Recognition of a bacterial NIPSNAP family protein by a minibinder

The starting design is a 75-residue minibinder that lays four strands and a terminal loop against a bacterial NIPSNAP family protein. All structures and effects on binding described here are computed, and none is measured.

Target sequence: MIVEERVYTTVAGGVPRYLDAWNRLGRDVQIEHLGAPLGVFSCDVGDLNTLTFLWPYTSAGERADRRARLMNDPRFSAFRGAVRDLLVSQRNRILLPVQPLSEGNI

Starting design: SEAELVRRLTRKALRELRRTIREALGGAIPERVYVLPDKSGVLVQAVFANGDQVFVFVDREDRVIPEVQLSPYDN

The predicted pose of the binder on its target:
């Protein structure tokens, strides 16, 4: 299992506008192709104009296949077009689950 | 052996990464390159100063899946 952390920086005031567009245009198509995210976070203290998405995949191959399908879907192209002017930058990391810490600290 | 397979797939992934960078970004030089082997194959990622990213995944049967992400547009 891997987790892709995607962090978006928006223009000032852009987070609510991004989330509105995401809920209307992007969320369903992303979940259809990628599955449900582990979490989606805005920042209350610190970097206020940021959004963080955590996408789990069973493997790097699964990620590659699912993202290829998503990027070929015209509904997702429409979402990307709708939010293009809100985004300043993006960064992502591939995270690995820590084992065996998930087994109750043994 | 598994170690030999991973080394071969990693070399192929890095070659395909350089090819994809050349074709998509005109030979721009990445600031960082990351390699992630797992049971499905090898994923490589190049990160550029402007936030652009290129991924290449090579599976255990040598199939190649490139992905170009242009910052900030390809979310």

The binder's Leu43, Phe55 and Phe57 cover a target helix bearing Ala60, Gly61, Arg63 and Ala64, while its Glu67 forms salt bridges with target Arg63 and Arg67. On the target's strands, Ile94 and Leu96 meet binder Leu36, and Asn92 hydrogen bonds to binder Gln53. The binder's tail, Pro72 through Asn75, lies against target residues including Tyr8, Arg80 and Leu87. This design is the first baseline, and every edit is made to the binder.

1. Gln53 to Val, Phe55 to Gln and Asn75 to Trp give a large predicted loss. Valine cannot keep the hydrogen bond to target Asn92, and glutamine only grazes target Arg63, where the phenyl ring lay. Tryptophan rests against target Arg6 and Tyr8 but gives up asparagine's hydrogen bonds to target Tyr8 and Tyr18.

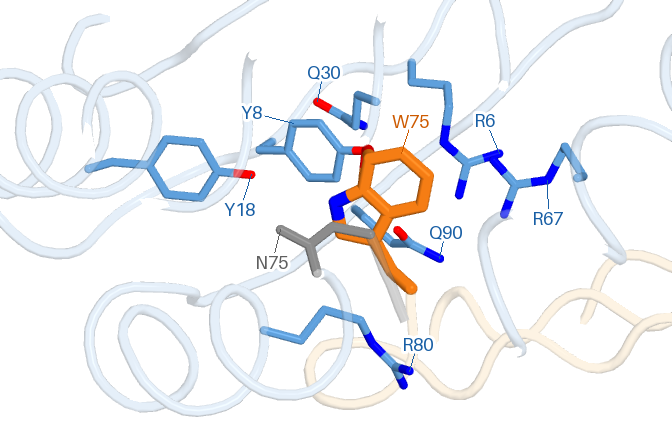
Asn75 to Trp, with the old side chain gray, the new one orange and target residues, including Arg6, Tyr8 and Tyr18, blue. Each close-up shows one of several predicted models, with close polar atoms joined by dashes; the text goes by what most predictions agree on, which may be fewer bonds.

2. Leu43 to Val, Ile65 to Trp and Pro72 to Met are expected to hurt badly. The original residues touch target Ala60, Ala64 and Leu87 through Ser89, respectively. The candidate cannot be placed reliably on the target, so there are no new contacts to explain the result.

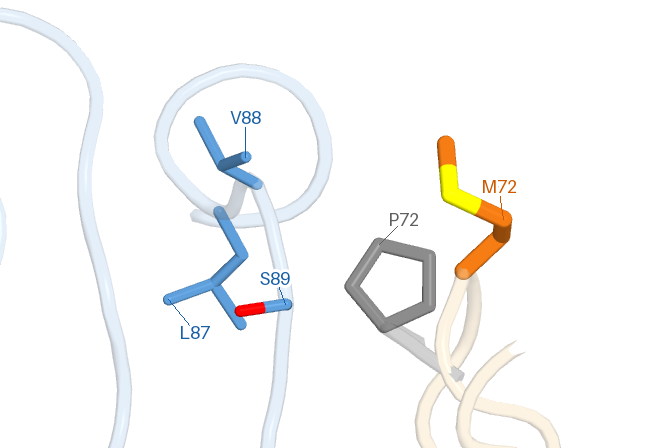
Pro72 to Met, laid onto the baseline's pose beside target Leu87, Val88 and Ser89.

3. Leu36 to Phe and Gln53 to Glu bring a predicted gain. Glutamate hydrogen bonds to both the side chain and the backbone of target Asn92, and binder Gln45 also gains a bond to that backbone. Phenylalanine keeps contact with target Ile94, now joined by binder Leu43. A closer fit along this strand may be the reason, and both edits enter the baseline.

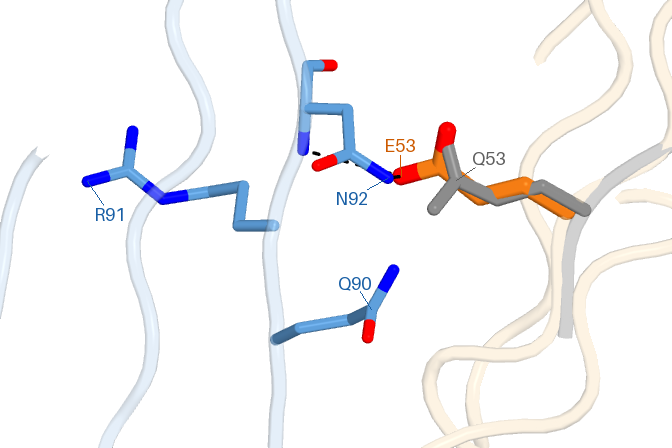
Gln53 to Glu beside target Gln90, Arg91 and Asn92.

4. A large predicted loss follows Leu43 to Glu, Glu67 to Asp and Gln69 to Leu. No dependable bound arrangement emerges. Judging from the baseline, the first edit puts a charge against nonpolar target Ala60 and Ile94, the second shortens a salt-bridging acid, and the third removes hydrogen bonds to target Arg6, Gln90 and Asn92.

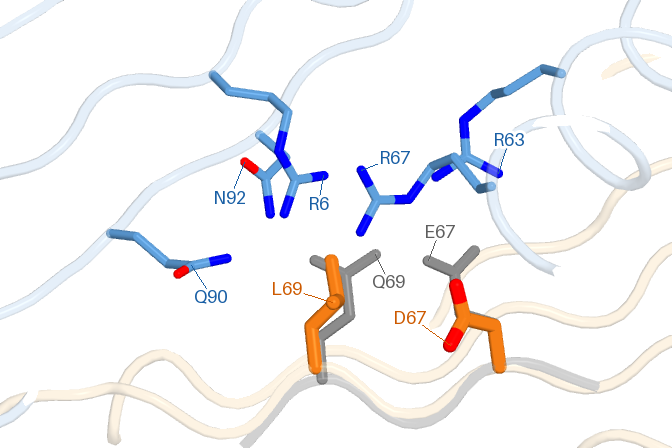
Gln69 to Leu and Glu67 to Asp, laid onto the baseline's pose near target Arg6, Arg63, Arg67, Gln90 and Asn92.

5. Phe57 to Tyr, Glu67 to Gln and Pro72 to Gly are expected to hurt severely. The candidate's position on the target is uncertain. Glutamine lacks the charge that paired with target Arg63 and Arg67, the added hydroxyl may suit the surface at target Ala60 and Ala64 poorly, and glycine may loosen the tail.

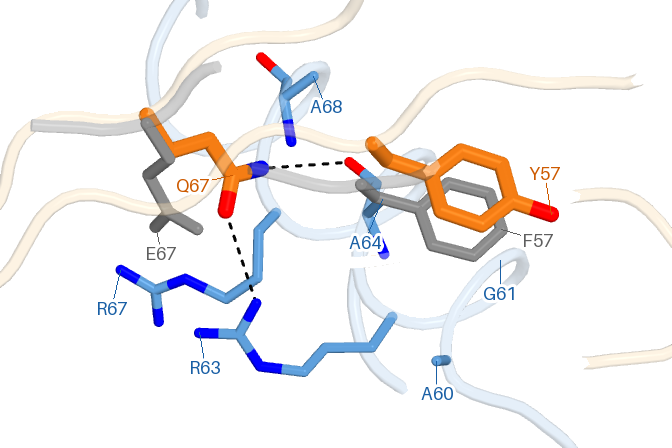
Phe57 to Tyr and Glu67 to Gln with target Ala60, Gly61, Arg63, Ala64 and Arg67.

6. Phe55 to Trp and Asp74 to Phe are expected to help. The larger indole spans target Arg63 and Ile94. Binder residue 74 trades its salt bridge with target Arg80 for a backbone hydrogen bond, and its ring covers target Leu87 through Gln90, largely taking over from binder Pro72. Greater burial of nonpolar surface is a plausible cause, and the pair is carried forward.

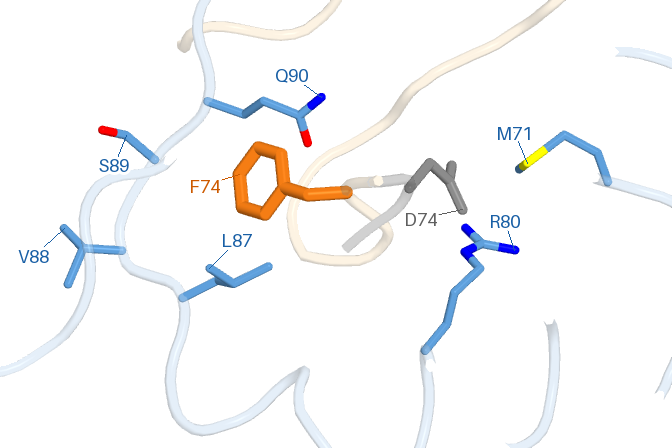
Asp74 to Phe among target Met71, Arg80 and Leu87 through Gln90.

7. With Asp38 to Glu and Phe74 to Tyr, the predicted loss is large. Glutamate preserves the hydrogen bond to the backbone of target Ala60, but tyrosine leaves target Leu87, Val88 and Ser89, keeping only Gln90 on that stretch. The hydroxyl may fit poorly there, although neither edit is tested alone.

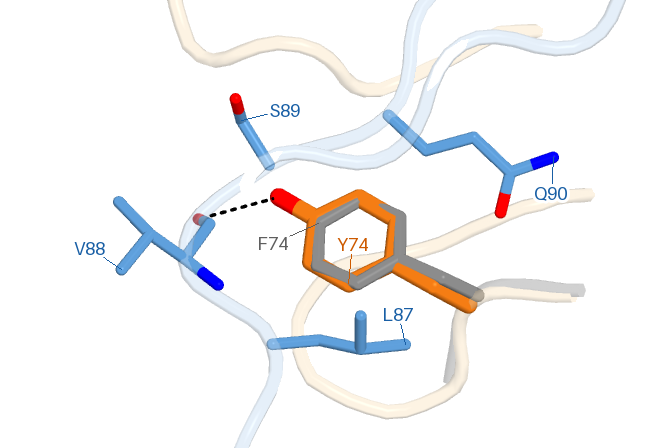
Phe74 to Tyr beside target Leu87 through Gln90.

8. Phe36 to Tyr and Ser40 to Asp leave predicted binding about the same. Phenylalanine touches target Ile2, Ala60, Ile94 and Leu96 in the baseline, whereas tyrosine retains only Ile94. Aspartate keeps the bond to the backbone of target Gly61 and adds one to target Ser59. The effects may cancel, and neither edit is kept.

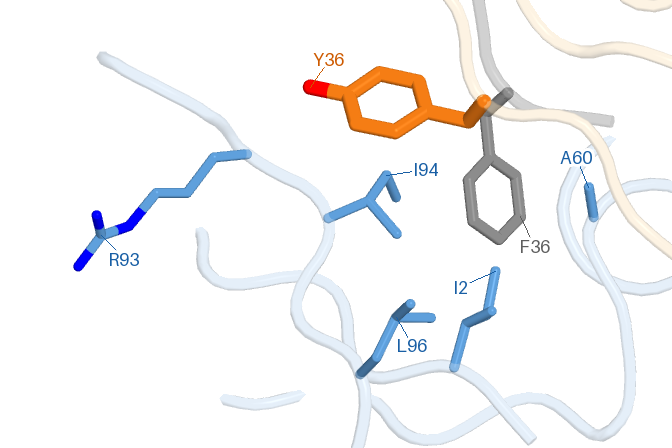
Phe36 to Tyr near target Ile2, Ala60, Ile94 and Leu96.

9. Ser40 to Ala and Arg63 to Tyr produce a large predicted loss. Alanine has no hydroxyl to bond with the backbone of target Gly61. The binder's own Arg63 formed a salt bridge with target Asp65, and tyrosine finds no lasting contact in its place. Either missing link could contribute.

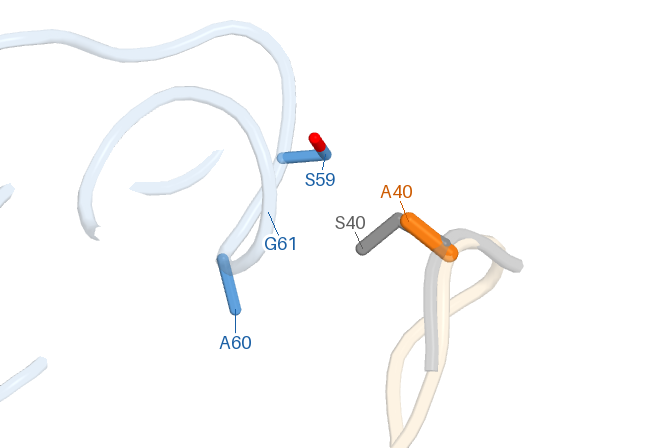
Ser40 to Ala beside target Ser59, Ala60 and Gly61.

10. Ile29 to Pro, Glu67 to Asp and Phe74 to Trp yield a predicted gain. Tryptophan still covers target Leu87 through Gln90, and its backbone now bonds to target Arg6 instead of Arg80. Aspartate holds the salt bridges with target Arg63 and Arg67, suggesting that it was not the main trouble in candidate 4. Binder Gly51 and Glu53 gain contact with target Gln90, while binder residue 29 has no consistent target partner before or after. All three edits join the baseline.

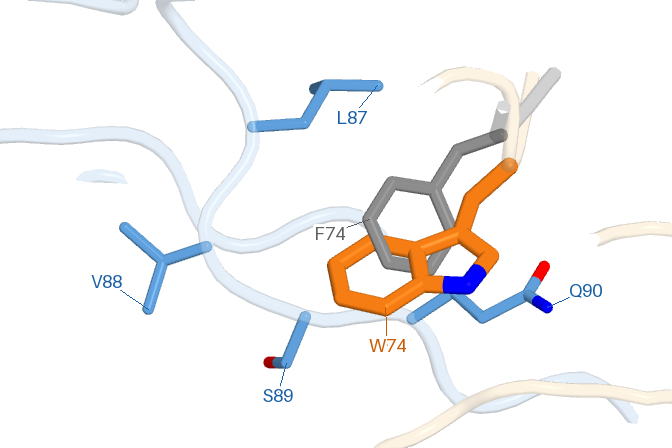
Phe74 to Trp beside target Leu87 through Gln90.

11. Gln45 to His and Asn75 to Asp are expected to hurt. Histidine loses the hydrogen bond to the backbone of target Asn92. Aspartate, though shaped much like asparagine, lets go of target Tyr8, Tyr18 and Leu87, which hints that this site prefers a neutral amide.

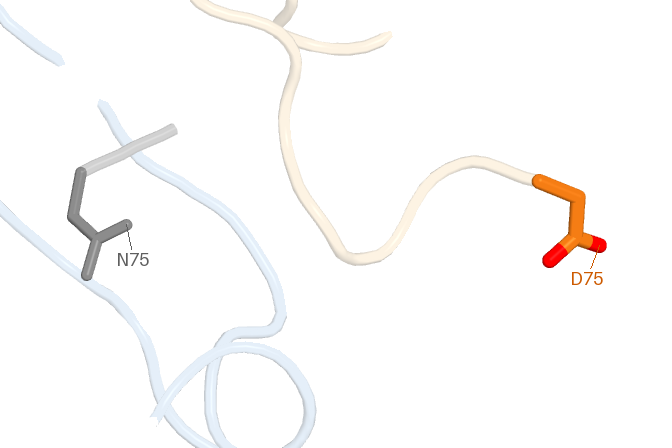
Asn75 to Asp, with the old binder laid onto the new pose and no target residue near enough to draw.

12. For Leu43 to Ala, Phe57 to Tyr and Tyr73 to His, the prediction is a large loss. Alanine loses target Ile94 and scarcely reaches target Ala60, and binder Phe36 loses both as well. Tyrosine keeps the helix contacts of the old ring, while histidine drops a hydrogen bond to target Arg84. Disruption of the nonpolar cluster is a likely contributor.

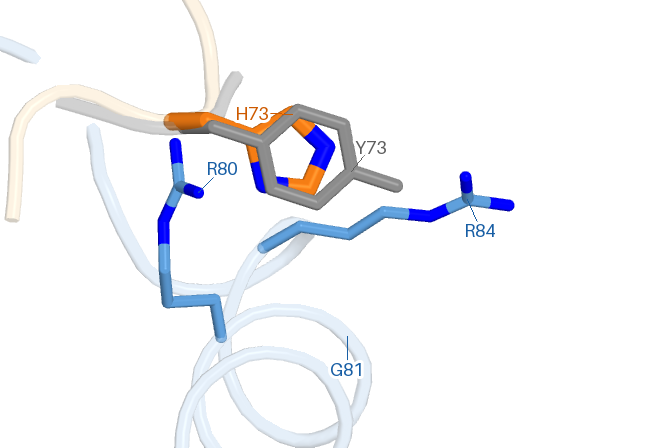
Tyr73 to His near target Arg80, Gly81 and Arg84.

13. Gly51 to Arg and Glu53 to Gly lead to a large predicted loss. The candidate has no trustworthy placement. In the baseline, the glycine backbone bonds to target Gln90 and the glutamate to target Asn92, so the edits may crowd one contact while deleting the other.

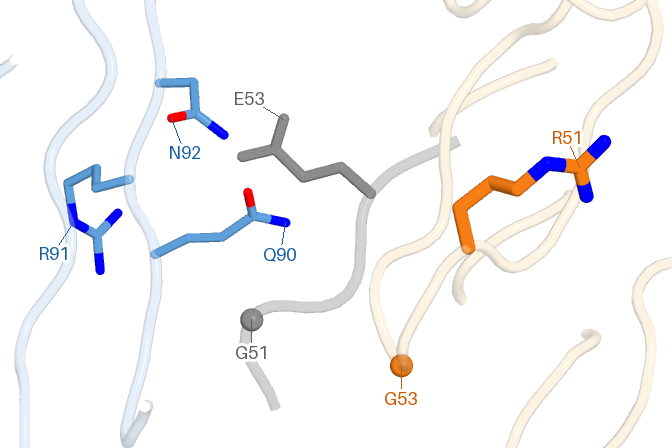
Glu53 to Gly and Gly51 to Arg, laid onto the baseline's pose beside target Gln90, Arg91 and Asn92.

14. Asp67 to Asn and Tyr73 to Val are expected to hurt greatly. The neutral amide forfeits the salt bridges with target Arg63 and Arg67. Valine keeps a backbone bond to target Arg80, but the ring's contacts with target Arg80 and Arg84 disappear. Both edits thus appear to loosen the hold on the target's arginines.

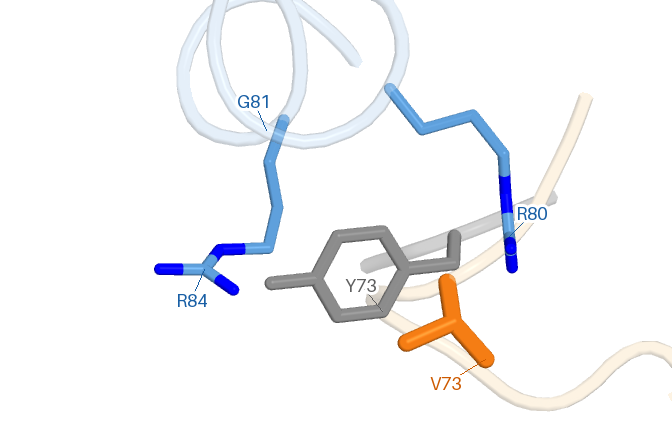
Tyr73 to Val near target Arg80, Gly81 and Arg84.

15. Asp38 to Ser and Glu53 to Leu carry a large predicted loss. The modelled complex is too uncertain to show new contacts. Leucine cannot reproduce glutamate's hydrogen bond to target Asn92, and serine may be too short to replace aspartate at the backbone of target Ala60.

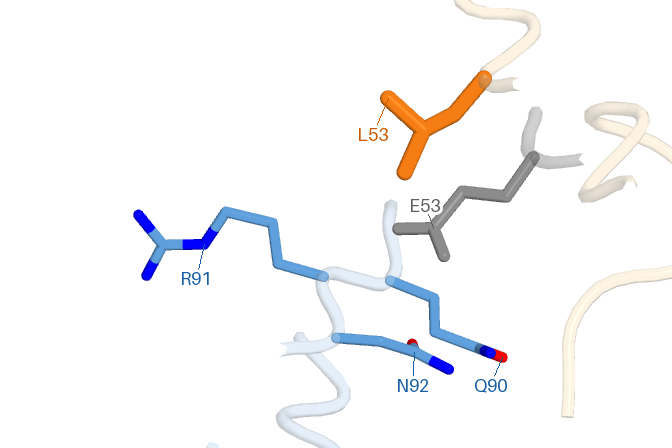
Glu53 to Leu with target Gln90, Arg91 and Asn92.

16. Asp38 to Gln and Trp55 to Tyr are expected to hurt substantially. This candidate also fails to settle into a reliable position. Glutamine removes a negative charge near target Ala60, at the start of a helix, where such charges are often favorable. Tyrosine may not span target Arg63 and Ile94 as the indole does.

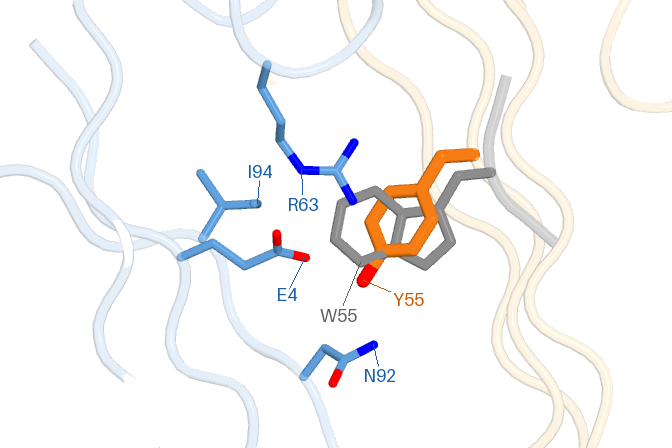
Trp55 to Tyr with target Glu4, Arg63, Asn92 and Ile94.

The best design overall is candidate 10, a large predicted gain over the start with a confidently modelled interface. It carries Ile29 to Pro, Leu36 to Phe, Gln53 to Glu, Phe55 to Trp, Glu67 to Asp and Asp74 to Trp.

Final design: SEAELVRRLTRKALRELRRTIREALGGAPPERVYVFPDKSGVLVQAVFANGDEVWVFVDREDRVIPDVQLSPYWN

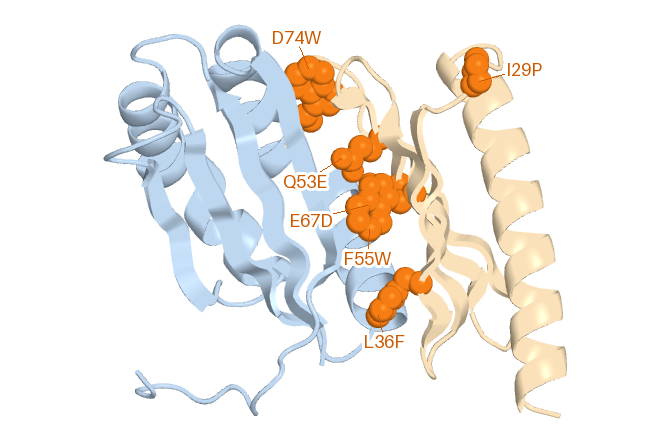
The whole final complex, with the target pale blue, the binder pale orange and side chains that differ from the start as orange spheres.

Because edits always come in groups, the preference at any one position is an inference. The predictions favor substantial nonpolar side chains over target Ala60, Ala64 and Ile94, supplied by binder Phe36, Leu43, Trp55 and Phe57. They favor an acid at binder position 67, facing target Arg63 and Arg67, and hydrogen-bonding groups such as binder Gln45 and Glu53 at target Asn92. Short polar side chains, binder Asp38 and Ser40, suit the backbone at the start of the target helix.

In the binder's tail, the predictions favor Tyr73 against target Arg80 and Arg84, Trp or Phe at position 74 over target Leu87 through Gln90, and Asn75 beside target Tyr8 and Tyr18. The binder changes they count against include neutralizing position 67, shrinking or charging position 43, removing the polar group at position 53 and adding a hydroxyl to the ring at position 74.